# Designing a minibinder against an Antrihabitans stalactiti carrier domain

The most distinctive residue of this site is a leucine on a helix of the target, with a glutamate next to it and an asparagine in the loop just before. The target is a carrier domain-containing protein from Antrihabitans stalactiti, and the binder is an 89-residue helical minibinder. Nothing here is measured: every structure and every effect on binding is a model's prediction.

Target sequence: MSKGPHMNDAIVTTTRAWTIEDVRAAAAHSLGLVSWTETSDDENLLEYGMDSLRMMRLAGAMRAGGYDIPLRQLAKNPTINGWYRLLSEQADTKARSL

Starting binder: SIRETKRKLIRLLTEAASRLSRGERVSPEALREIAEELEKVSPSNSRAFRRIASRYLAAGGGGPEARRARRRLLGAAEYIAMVLILDLQ

Backbone model:
């Protein structure tokens, strides 16, 4: 289960589920942006500088957060909403396995 | 077939990226062909590619804006080629 900022200190057996804001922050970081709040969550991030290296970095950030999303799936629809949907689908499965 | 379209796109995008890396121009006709083929497999990526290509063509030959537009088009071509390669695996 997900909790706010306090979970970093308390979590020993579970990871916090990412929110849409976490996806926005990860996307912004991979693109070298301060924040993502200036564009729609449905924008194709290719127009905003997404490339292969940045996508691999994004996948790594998701893996560190407990999500193992194949690069193929992330790259197919490079949008905040598309990525959030993939994470949401996997969160149900991964949270149960550990 | 969709697989043949993806293979053609990989070839076209790889050639465009190669020319851009060498500082050579990519013609409007080549970019149009890429966008048309790309529409068949990813309308969203085709739209993004057309906008990036349009900026490249509008920026002209030299200066900082032209170099930025070239780098952006190069990155887009490489990214889309990567996506297509992964799709064929």

Initially, the binder's helix 3 meets target Asn44, Leu46 and Glu47, while its helix 4 runs from target Leu46 toward Arg72 and Ala75. Each candidate carries one or more replacements in the template, meaning the best design so far, and is compared with it.

## Alanine 48 to methionine

When alanine 48 to methionine is introduced into the template, predicted binding is greatly weakened. Binder Ala48, on helix 3, rests against target Leu46 and Glu47. With methionine the model finds no reliable binding arrangement, which suggests too little room for a long side chain.

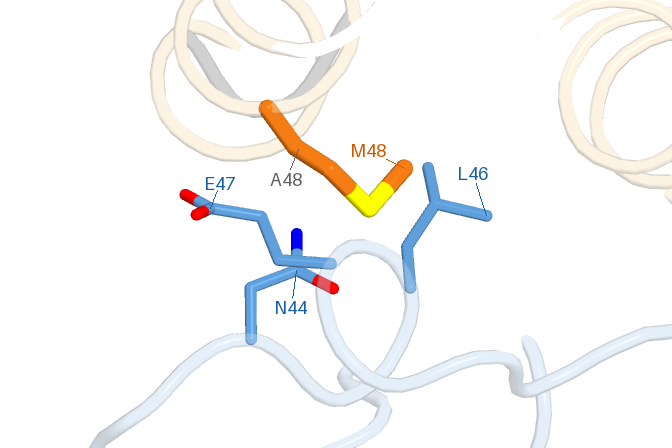
Alanine 48 to methionine is overlaid on the template's pose near target Asn44, Leu46 and Glu47, with the old side chain gray, the new one orange and target residues blue. Here and below, any dashes link polar atoms that lie close in one sampled model; the text goes by what most predictions agree on, which may be fewer bonds.

## Alanine 48 to glycine, arginine 51 to lysine

Trying alanine 48 to glycine with arginine 51 to lysine makes modelled binding drop sharply, and no dependable complex emerges. Glycine removes the methyl group facing target Leu46 and is a poor helix former. Lysine keeps the charge of binder Arg51, which forms a salt bridge with target Glu47, but lacks its broad guanidinium group. Either could be responsible.

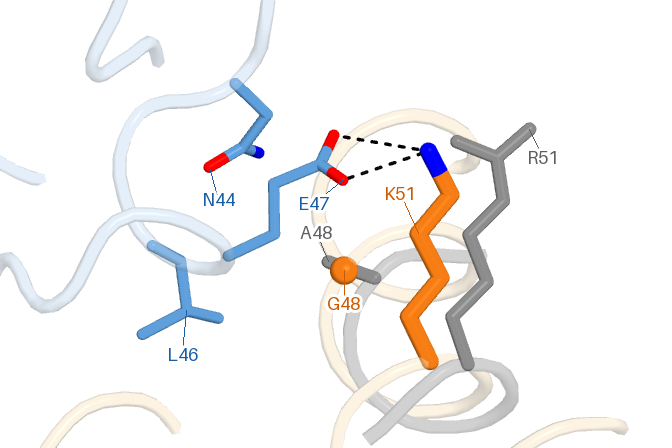
Alanine 48 to glycine and arginine 51 to lysine are shown with target Asn44, Leu46 and Glu47.

## Asparagine 45 to aspartate, isoleucine 80 to phenylalanine

Per the model, asparagine 45 to aspartate with isoleucine 80 to phenylalanine probably impairs recognition severely. Binder Asn45 hydrogen-bonds to target Asn44, and Ile80, on helix 4, lies against target Leu46. The candidate cannot be placed with confidence. Aspartate lacks the amide's hydrogen-bond donor, and the phenyl ring may crowd the leucine.

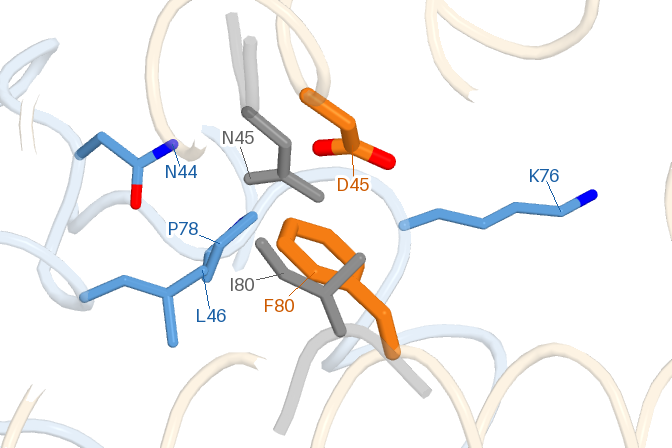
Asparagine 45 to aspartate and isoleucine 80 to phenylalanine appear with target Asn44, Leu46, Lys76 and Pro78.

## Alanine 48 to asparagine, arginine 72 to glutamine, aspartate 87 to tryptophan

With alanine 48 to asparagine, arginine 72 to glutamine and aspartate 87 to tryptophan, predicted binding is much weaker. Binder Arg72 normally hydrogen-bonds to the backbone of target Leu46 and touches Gly49, which the shorter glutamine may not reach. Asparagine puts a polar group beside that leucine, while binder Asp87 only grazes target Arg72. The candidate's placement is too uncertain to single out a cause.

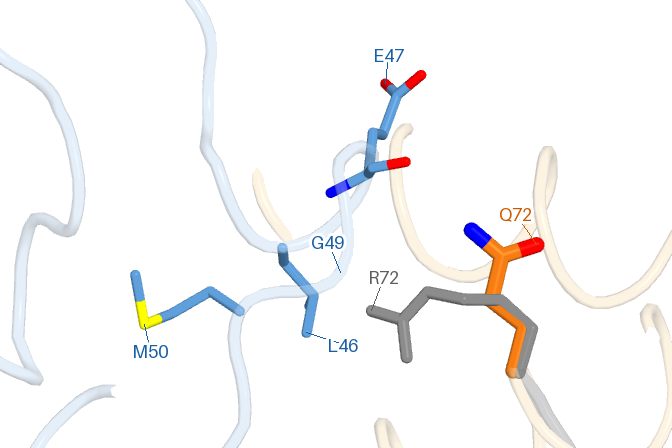
Arginine 72 to glutamine is overlaid on the template's pose near target Leu46, Glu47, Gly49 and Met50.

## Isoleucine 80 to methionine, valine 83 to leucine, aspartate 87 to tryptophan

Combine isoleucine 80 to methionine, valine 83 to leucine and aspartate 87 to tryptophan, and computed binding drops. Binder Leu83 keeps valine's contact with target Ala75 and adds Leu71. Binder Trp87 lies on target Arg72 and Lys76 and hydrogen-bonds to the arginine's backbone.

However, binder Met80 loses its steady hold on target Leu46, binder Arg72 leaves target Gly49, and binder Leu86 leaves target Arg72. Helix 3 picks up new partners too, so the binder may have shifted, with the gains failing to cover the losses.

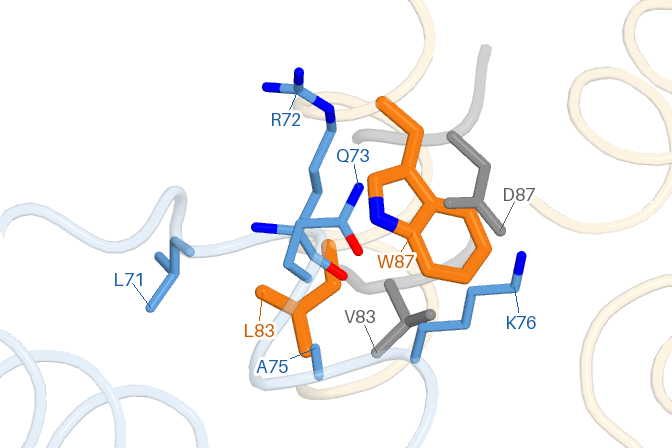
Valine 83 to leucine and aspartate 87 to tryptophan are shown with target Leu71, Arg72, Ala75 and Lys76.

## Asparagine 45 to glutamate, arginine 55 to tyrosine

The model expects asparagine 45 to glutamate with arginine 55 to tyrosine to impair recognition badly, and offers no convincing complex. Binder Arg55, on helix 3, has no steady partner in this template, whereas Asn45 bonds to target Asn44. An acid at position 45 may suit that loop poorly, although neither acid is tested alone.

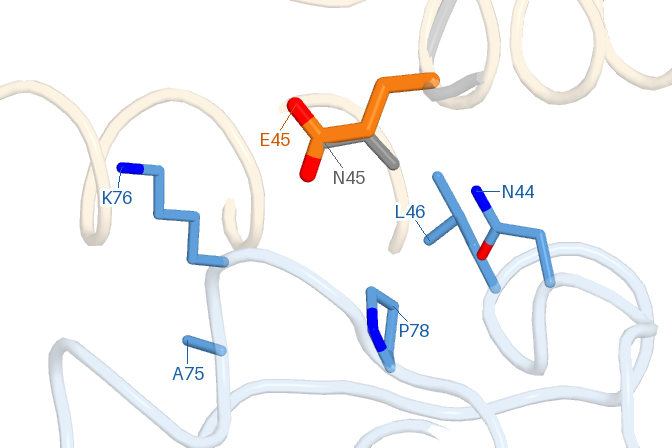
Asparagine 45 to glutamate is overlaid on the template's pose near target Asn44, Leu46, Ala75, Lys76 and Pro78.

## Alanine 76 to lysine

When alanine 76 to lysine enters the template, predicted binding is greatly weakened. Binder Ala76, on helix 4, just brushes target Leu46, and the lysine candidate has no trustworthy fit. Such a light contact can look like spare room, but a long, charged side chain probably cannot fit against this leucine.

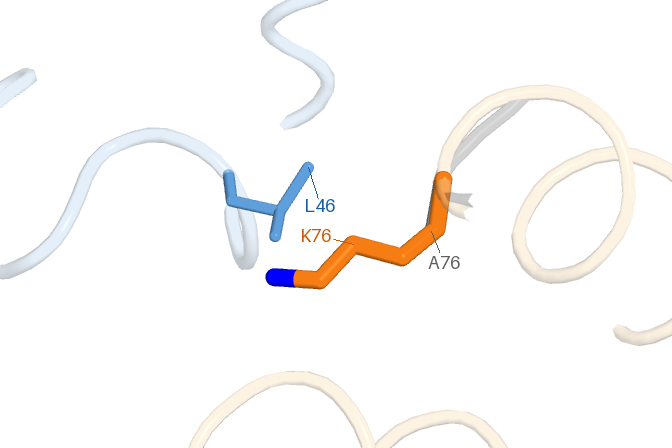
Alanine 76 to lysine is overlaid on the template's pose beside target Leu46.

## Tyrosine 79 to glutamate

Trying tyrosine 79 to glutamate sends modelled binding down steeply. Binder Tyr79 reaches from helix 4 to target Leu46, Asp51, Met55, Ala75 and Pro78, and hydrogen-bonds to the Ala75 backbone. Glutamate yields no reliable complex, plausibly because it buries a charge in a mostly nonpolar patch, close to another acid.

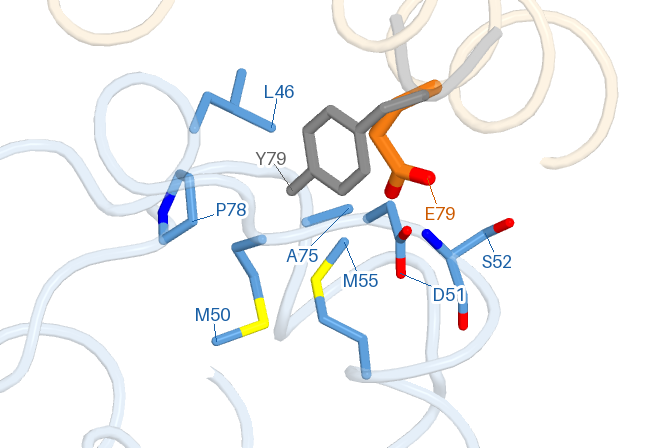
Tyrosine 79 to glutamate is shown with target Leu46, Asp51, Met55, Ala75 and Pro78.

## Tyrosine 79 to lysine

Per the model, tyrosine 79 to lysine probably impairs recognition severely. Lysine could in principle pair with target Asp51, yet the model cannot settle on a binding arrangement. Since both charges fare badly, the likelier problem is stripping water from a charged group between target Leu46 and Met55.

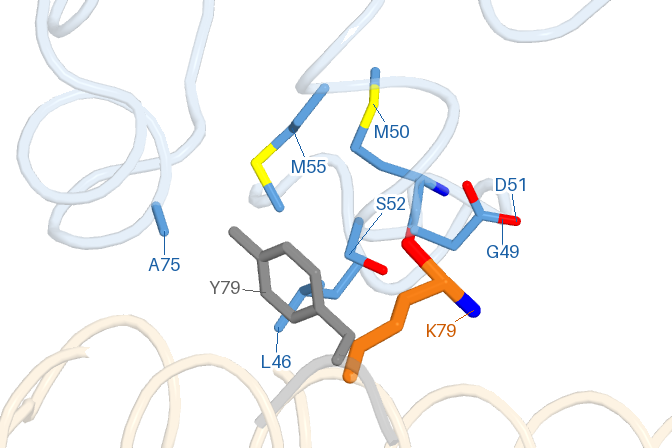
Tyrosine 79 to lysine is shown with target Leu46, Asp51, Ser52, Met55 and Ala75.

## Arginine 51 to methionine, arginine 55 to leucine

Once arginine 51 to methionine and arginine 55 to leucine are introduced, predicted binding is far weaker and the binder's position is uncertain. Neither new side chain can form a salt bridge with target Glu47. Only binder Arg51 makes one in this template, so its loss is the more likely cause.

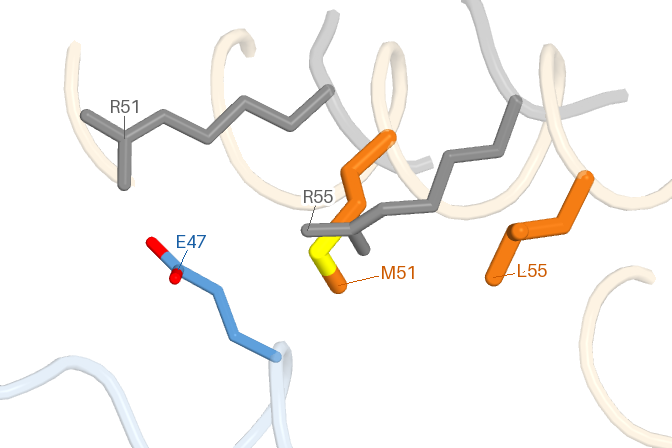
Arginine 51 to methionine and arginine 55 to leucine appear with target Glu47.

## Alanine 48 to valine, arginine 72 to lysine

Try alanine 48 to valine with arginine 72 to lysine, and computed binding drops. Binder Val48 still touches target Leu46 and Glu47 and adds Asn44. Binder Lys72 bonds to the backbone of target Glu47 instead of Leu46 and gives up Gly49. The branched valine may be slightly too wide, or lysine may cover the surface less well.

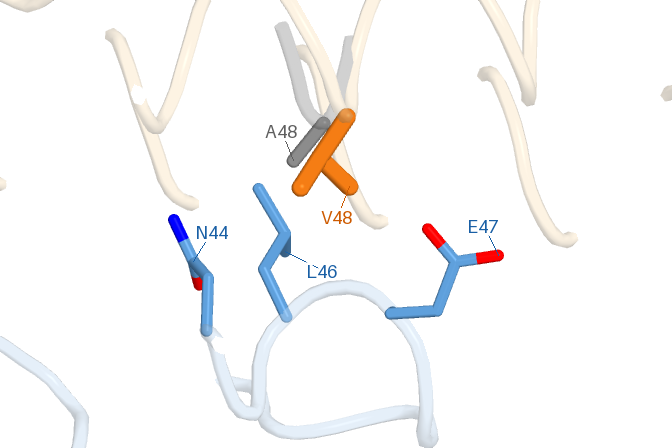
Alanine 48 to valine is shown with target Asn44, Leu46 and Glu47.

## Arginine 47 to lysine, alanine 81 to isoleucine

According to the model, arginine 47 to lysine with alanine 81 to isoleucine probably enhances recognition. Neither binder position, on helices 3 and 4 respectively, steadily touches the target before or after, so the contacts do not explain the gain. Both replacements join the template.

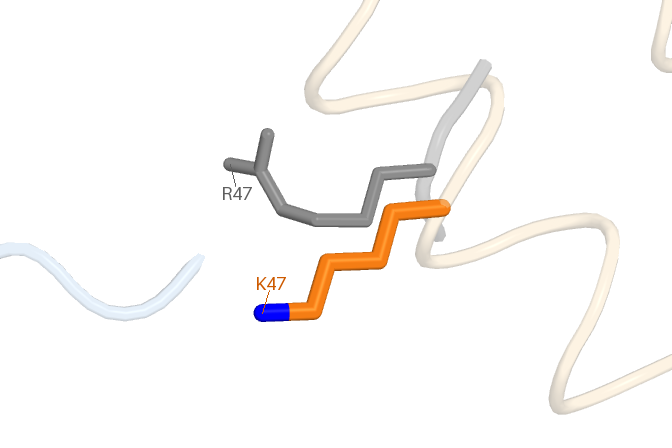
Arginine 47 to lysine is shown, with no target residue near enough to draw.

## Isoleucine 52 to methionine

When isoleucine 52 to methionine is introduced, predicted binding improves. Binder Ile52, on helix 3, contacts target Leu46, and methionine keeps that contact while extending to Glu47. Its flexible, unbranched chain probably follows the surface better. This candidate becomes the template.

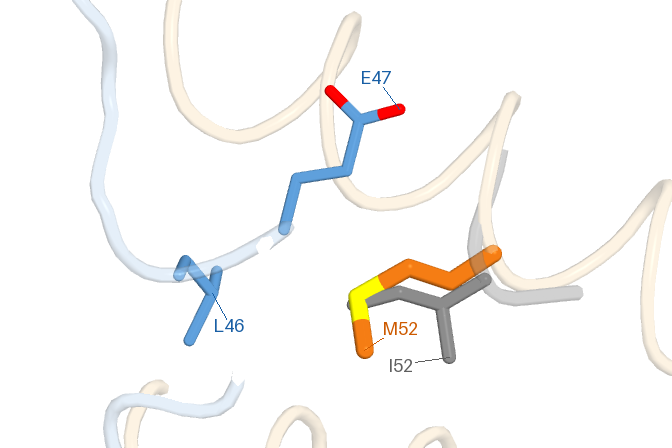
Isoleucine 52 to methionine is shown with target Leu46 and Glu47.

## Arginine 51 to asparagine, alanine 76 to glycine

Trying arginine 51 to asparagine with alanine 76 to glycine makes modelled binding fall sharply. Binder Asn51 still touches target Glu47, but a neutral hydrogen bond replaces the salt bridge. Binder Ala76 sits firmly against target Leu46 in this template, while glycine hardly reaches it. Both losses may contribute.

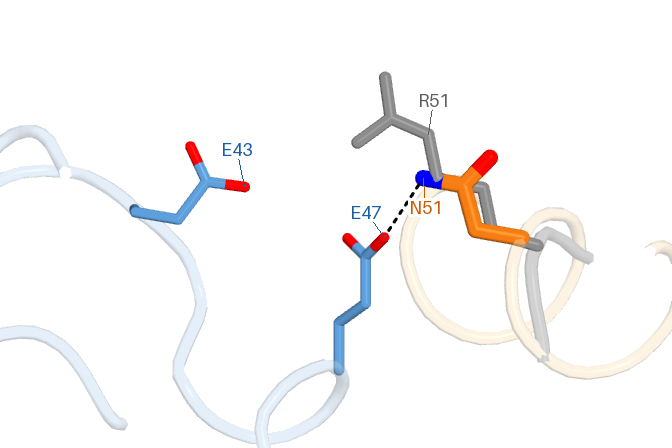
Arginine 51 to asparagine is shown with target Glu43 and Glu47.

## Methionine 52 to phenylalanine, arginine 55 to leucine, aspartate 87 to lysine

Per the model, methionine 52 to phenylalanine, arginine 55 to leucine and aspartate 87 to lysine together probably impair recognition severely, leaving no credible complex. In this template, binder Arg55 forms a salt bridge with target Glu47, and binder Asp87 with target Lys76. Leucine removes the former, and lysine turns the latter into a likely repulsion. The rigid phenylalanine may also fit poorly against target Leu46.

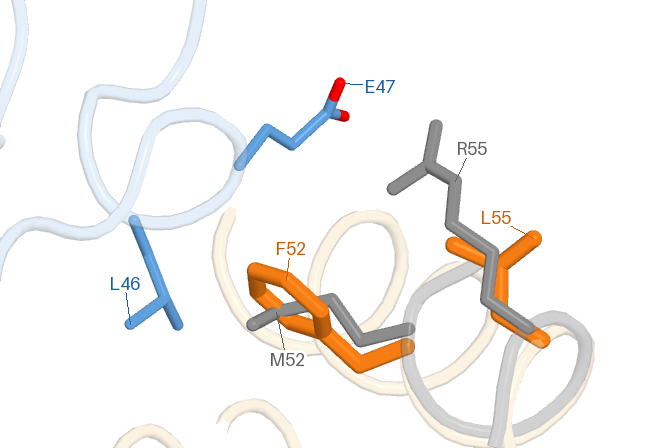
Methionine 52 to phenylalanine and arginine 55 to leucine appear with target Leu46 and Glu47.

## Alanine 48 to arginine, glycine 75 to alanine

With alanine 48 to arginine and glycine 75 to alanine in the template, predicted binding is greatly weakened and no clear pose remains. Target Glu47 might attract an arginine, but binder position 48 lies against target Leu46 and appears cramped. Binder Gly75, on helix 4, skims target Asp51, so even an added methyl group could interfere there.

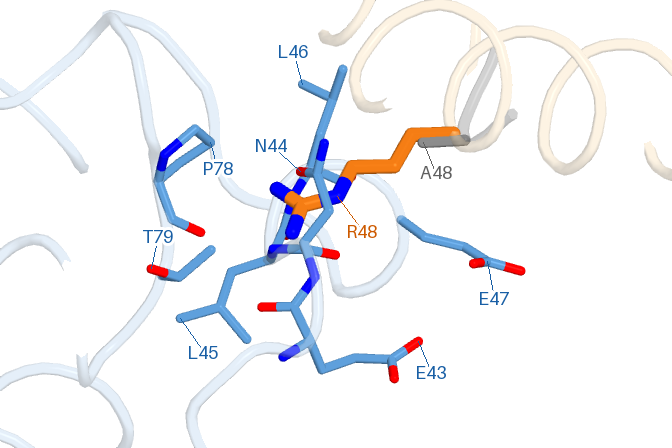
Alanine 48 to arginine is overlaid on the template's pose near target Glu43, Asn44, Leu46, Glu47 and Pro78.

## Arginine 51 to histidine, valine 83 to threonine

Pair arginine 51 to histidine with valine 83 to threonine, and computed binding drops steeply. Binder His51, probably uncharged, hydrogen-bonds to target Glu47 without the salt bridge. The more polar Thr83 scarcely touches target Ala75, where valine sits snugly. Binder Arg55 also stops resting on target Glu47, and binder Tyr79 loses target Met50, suggesting that both helices loosen.

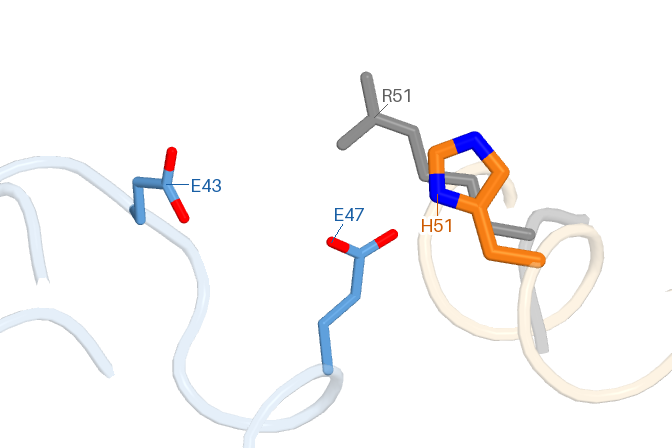
Arginine 51 to histidine is shown with target Glu43 and Glu47.

## Serine 44 to methionine, tyrosine 79 to valine, leucine 86 to aspartate

The model indicates that serine 44 to methionine, tyrosine 79 to valine and leucine 86 to aspartate together probably enhance recognition. Binder Met44 trades serine's hydrogen bonds to target Asn44 for packing against it. Binder Val79 keeps target Leu46, Asp51, Met55 and Ala75 and adds Ser52, while giving up Met50, Pro78 and the backbone hydrogen bond. Binder Asp86 leaves target Leu71, stays against Arg72 and gains a salt bridge with Lys76.

Elsewhere, binder Ala48 moves from target Leu46 to Glu47, and binder Arg72 gains the Glu47 backbone and Tyr48. A compact side chain at 79 may let the helices reseat, and an acid suits the basic patch near 86, but no replacement can be credited alone. All three enter the template.

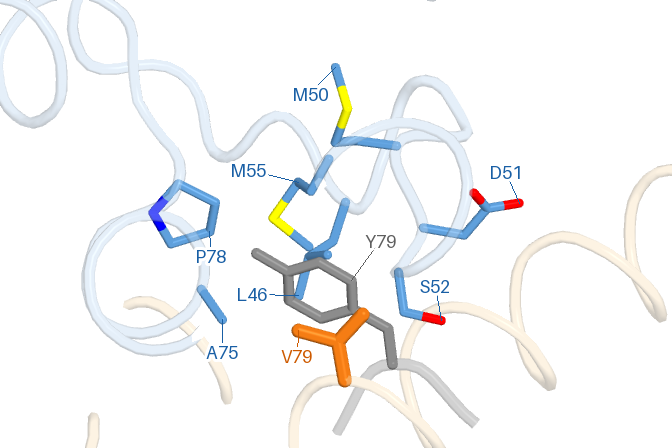
Tyrosine 79 to valine is shown with target Leu46, Met50, Asp51, Ser52, Met55, Ala75 and Pro78.

## Arginine 55 to methionine

When arginine 55 to methionine is introduced, predicted binding is essentially unchanged. The arginine's salt bridge with target Glu47 disappears, and methionine finds no steady partner. That bridge seems dispensable, perhaps because binder Arg51 already pairs with the same glutamate. The template keeps its arginine.

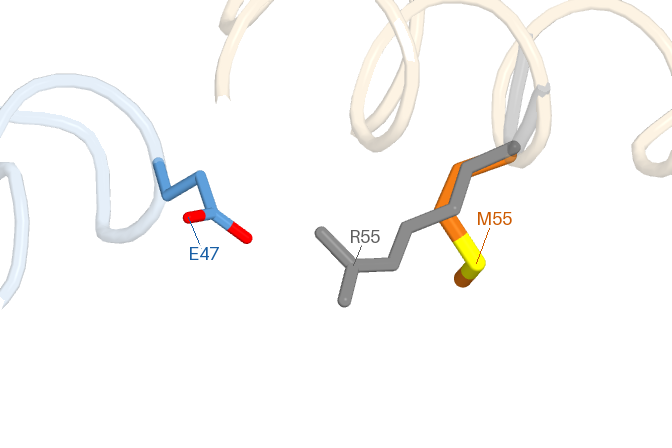
Arginine 55 to methionine is shown with target Glu47.

## The resulting design

The best design carries serine 44 to methionine, arginine 47 to lysine, isoleucine 52 to methionine, tyrosine 79 to valine, alanine 81 to isoleucine and leucine 86 to aspartate. It is predicted to bind far better than the starting binder, with a confidently modelled interface.

Final binder: SIRETKRKLIRLLTEAASRLSRGERVSPEALREIAEELEKVSPMNSKAFRRMASRYLAAGGGGPEARRARRRLLGAAEVIIMVLIDDLQ

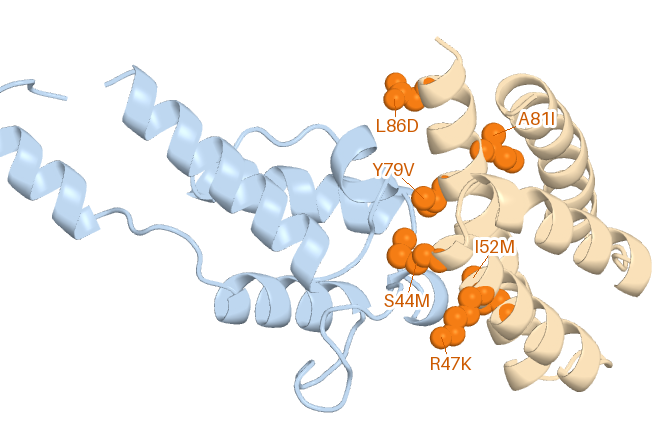
The final complex shows the target in pale blue, the binder in pale orange and the side chains that differ from the start as orange spheres.

## What this target wants from a binder

The predictions favor close, nonpolar packing around target Leu46, supplied by binder Met52, Ala76, Val79 and Ile80. Methionine at 52 is the only gain shown in isolation. Position 79 accommodates tyrosine or valine but neither charge tested, and Val83 continues the nonpolar surface onto target Ala75. Alanine is favored at binder positions 48 and 76, where every candidate with something larger, or with glycine, fares worse.

Around this core, the predictions favor complementary polar groups. Binder Arg51 pairs with target Glu47, and every candidate lacking it falls far behind, though always with a second replacement present. Binder Arg55 appears optional. Binder Arg72 holds the target backbone at Glu47, Asn45 and Met44 meet target Asn44, and Asp86 and Asp87 pair with target Lys76.

The modelled results argue against bulk at binder position 48, charges at 76 or 79 and giving up Arg51. More tentatively, they also disfavor an acid at 45 and a positive charge facing target Lys76.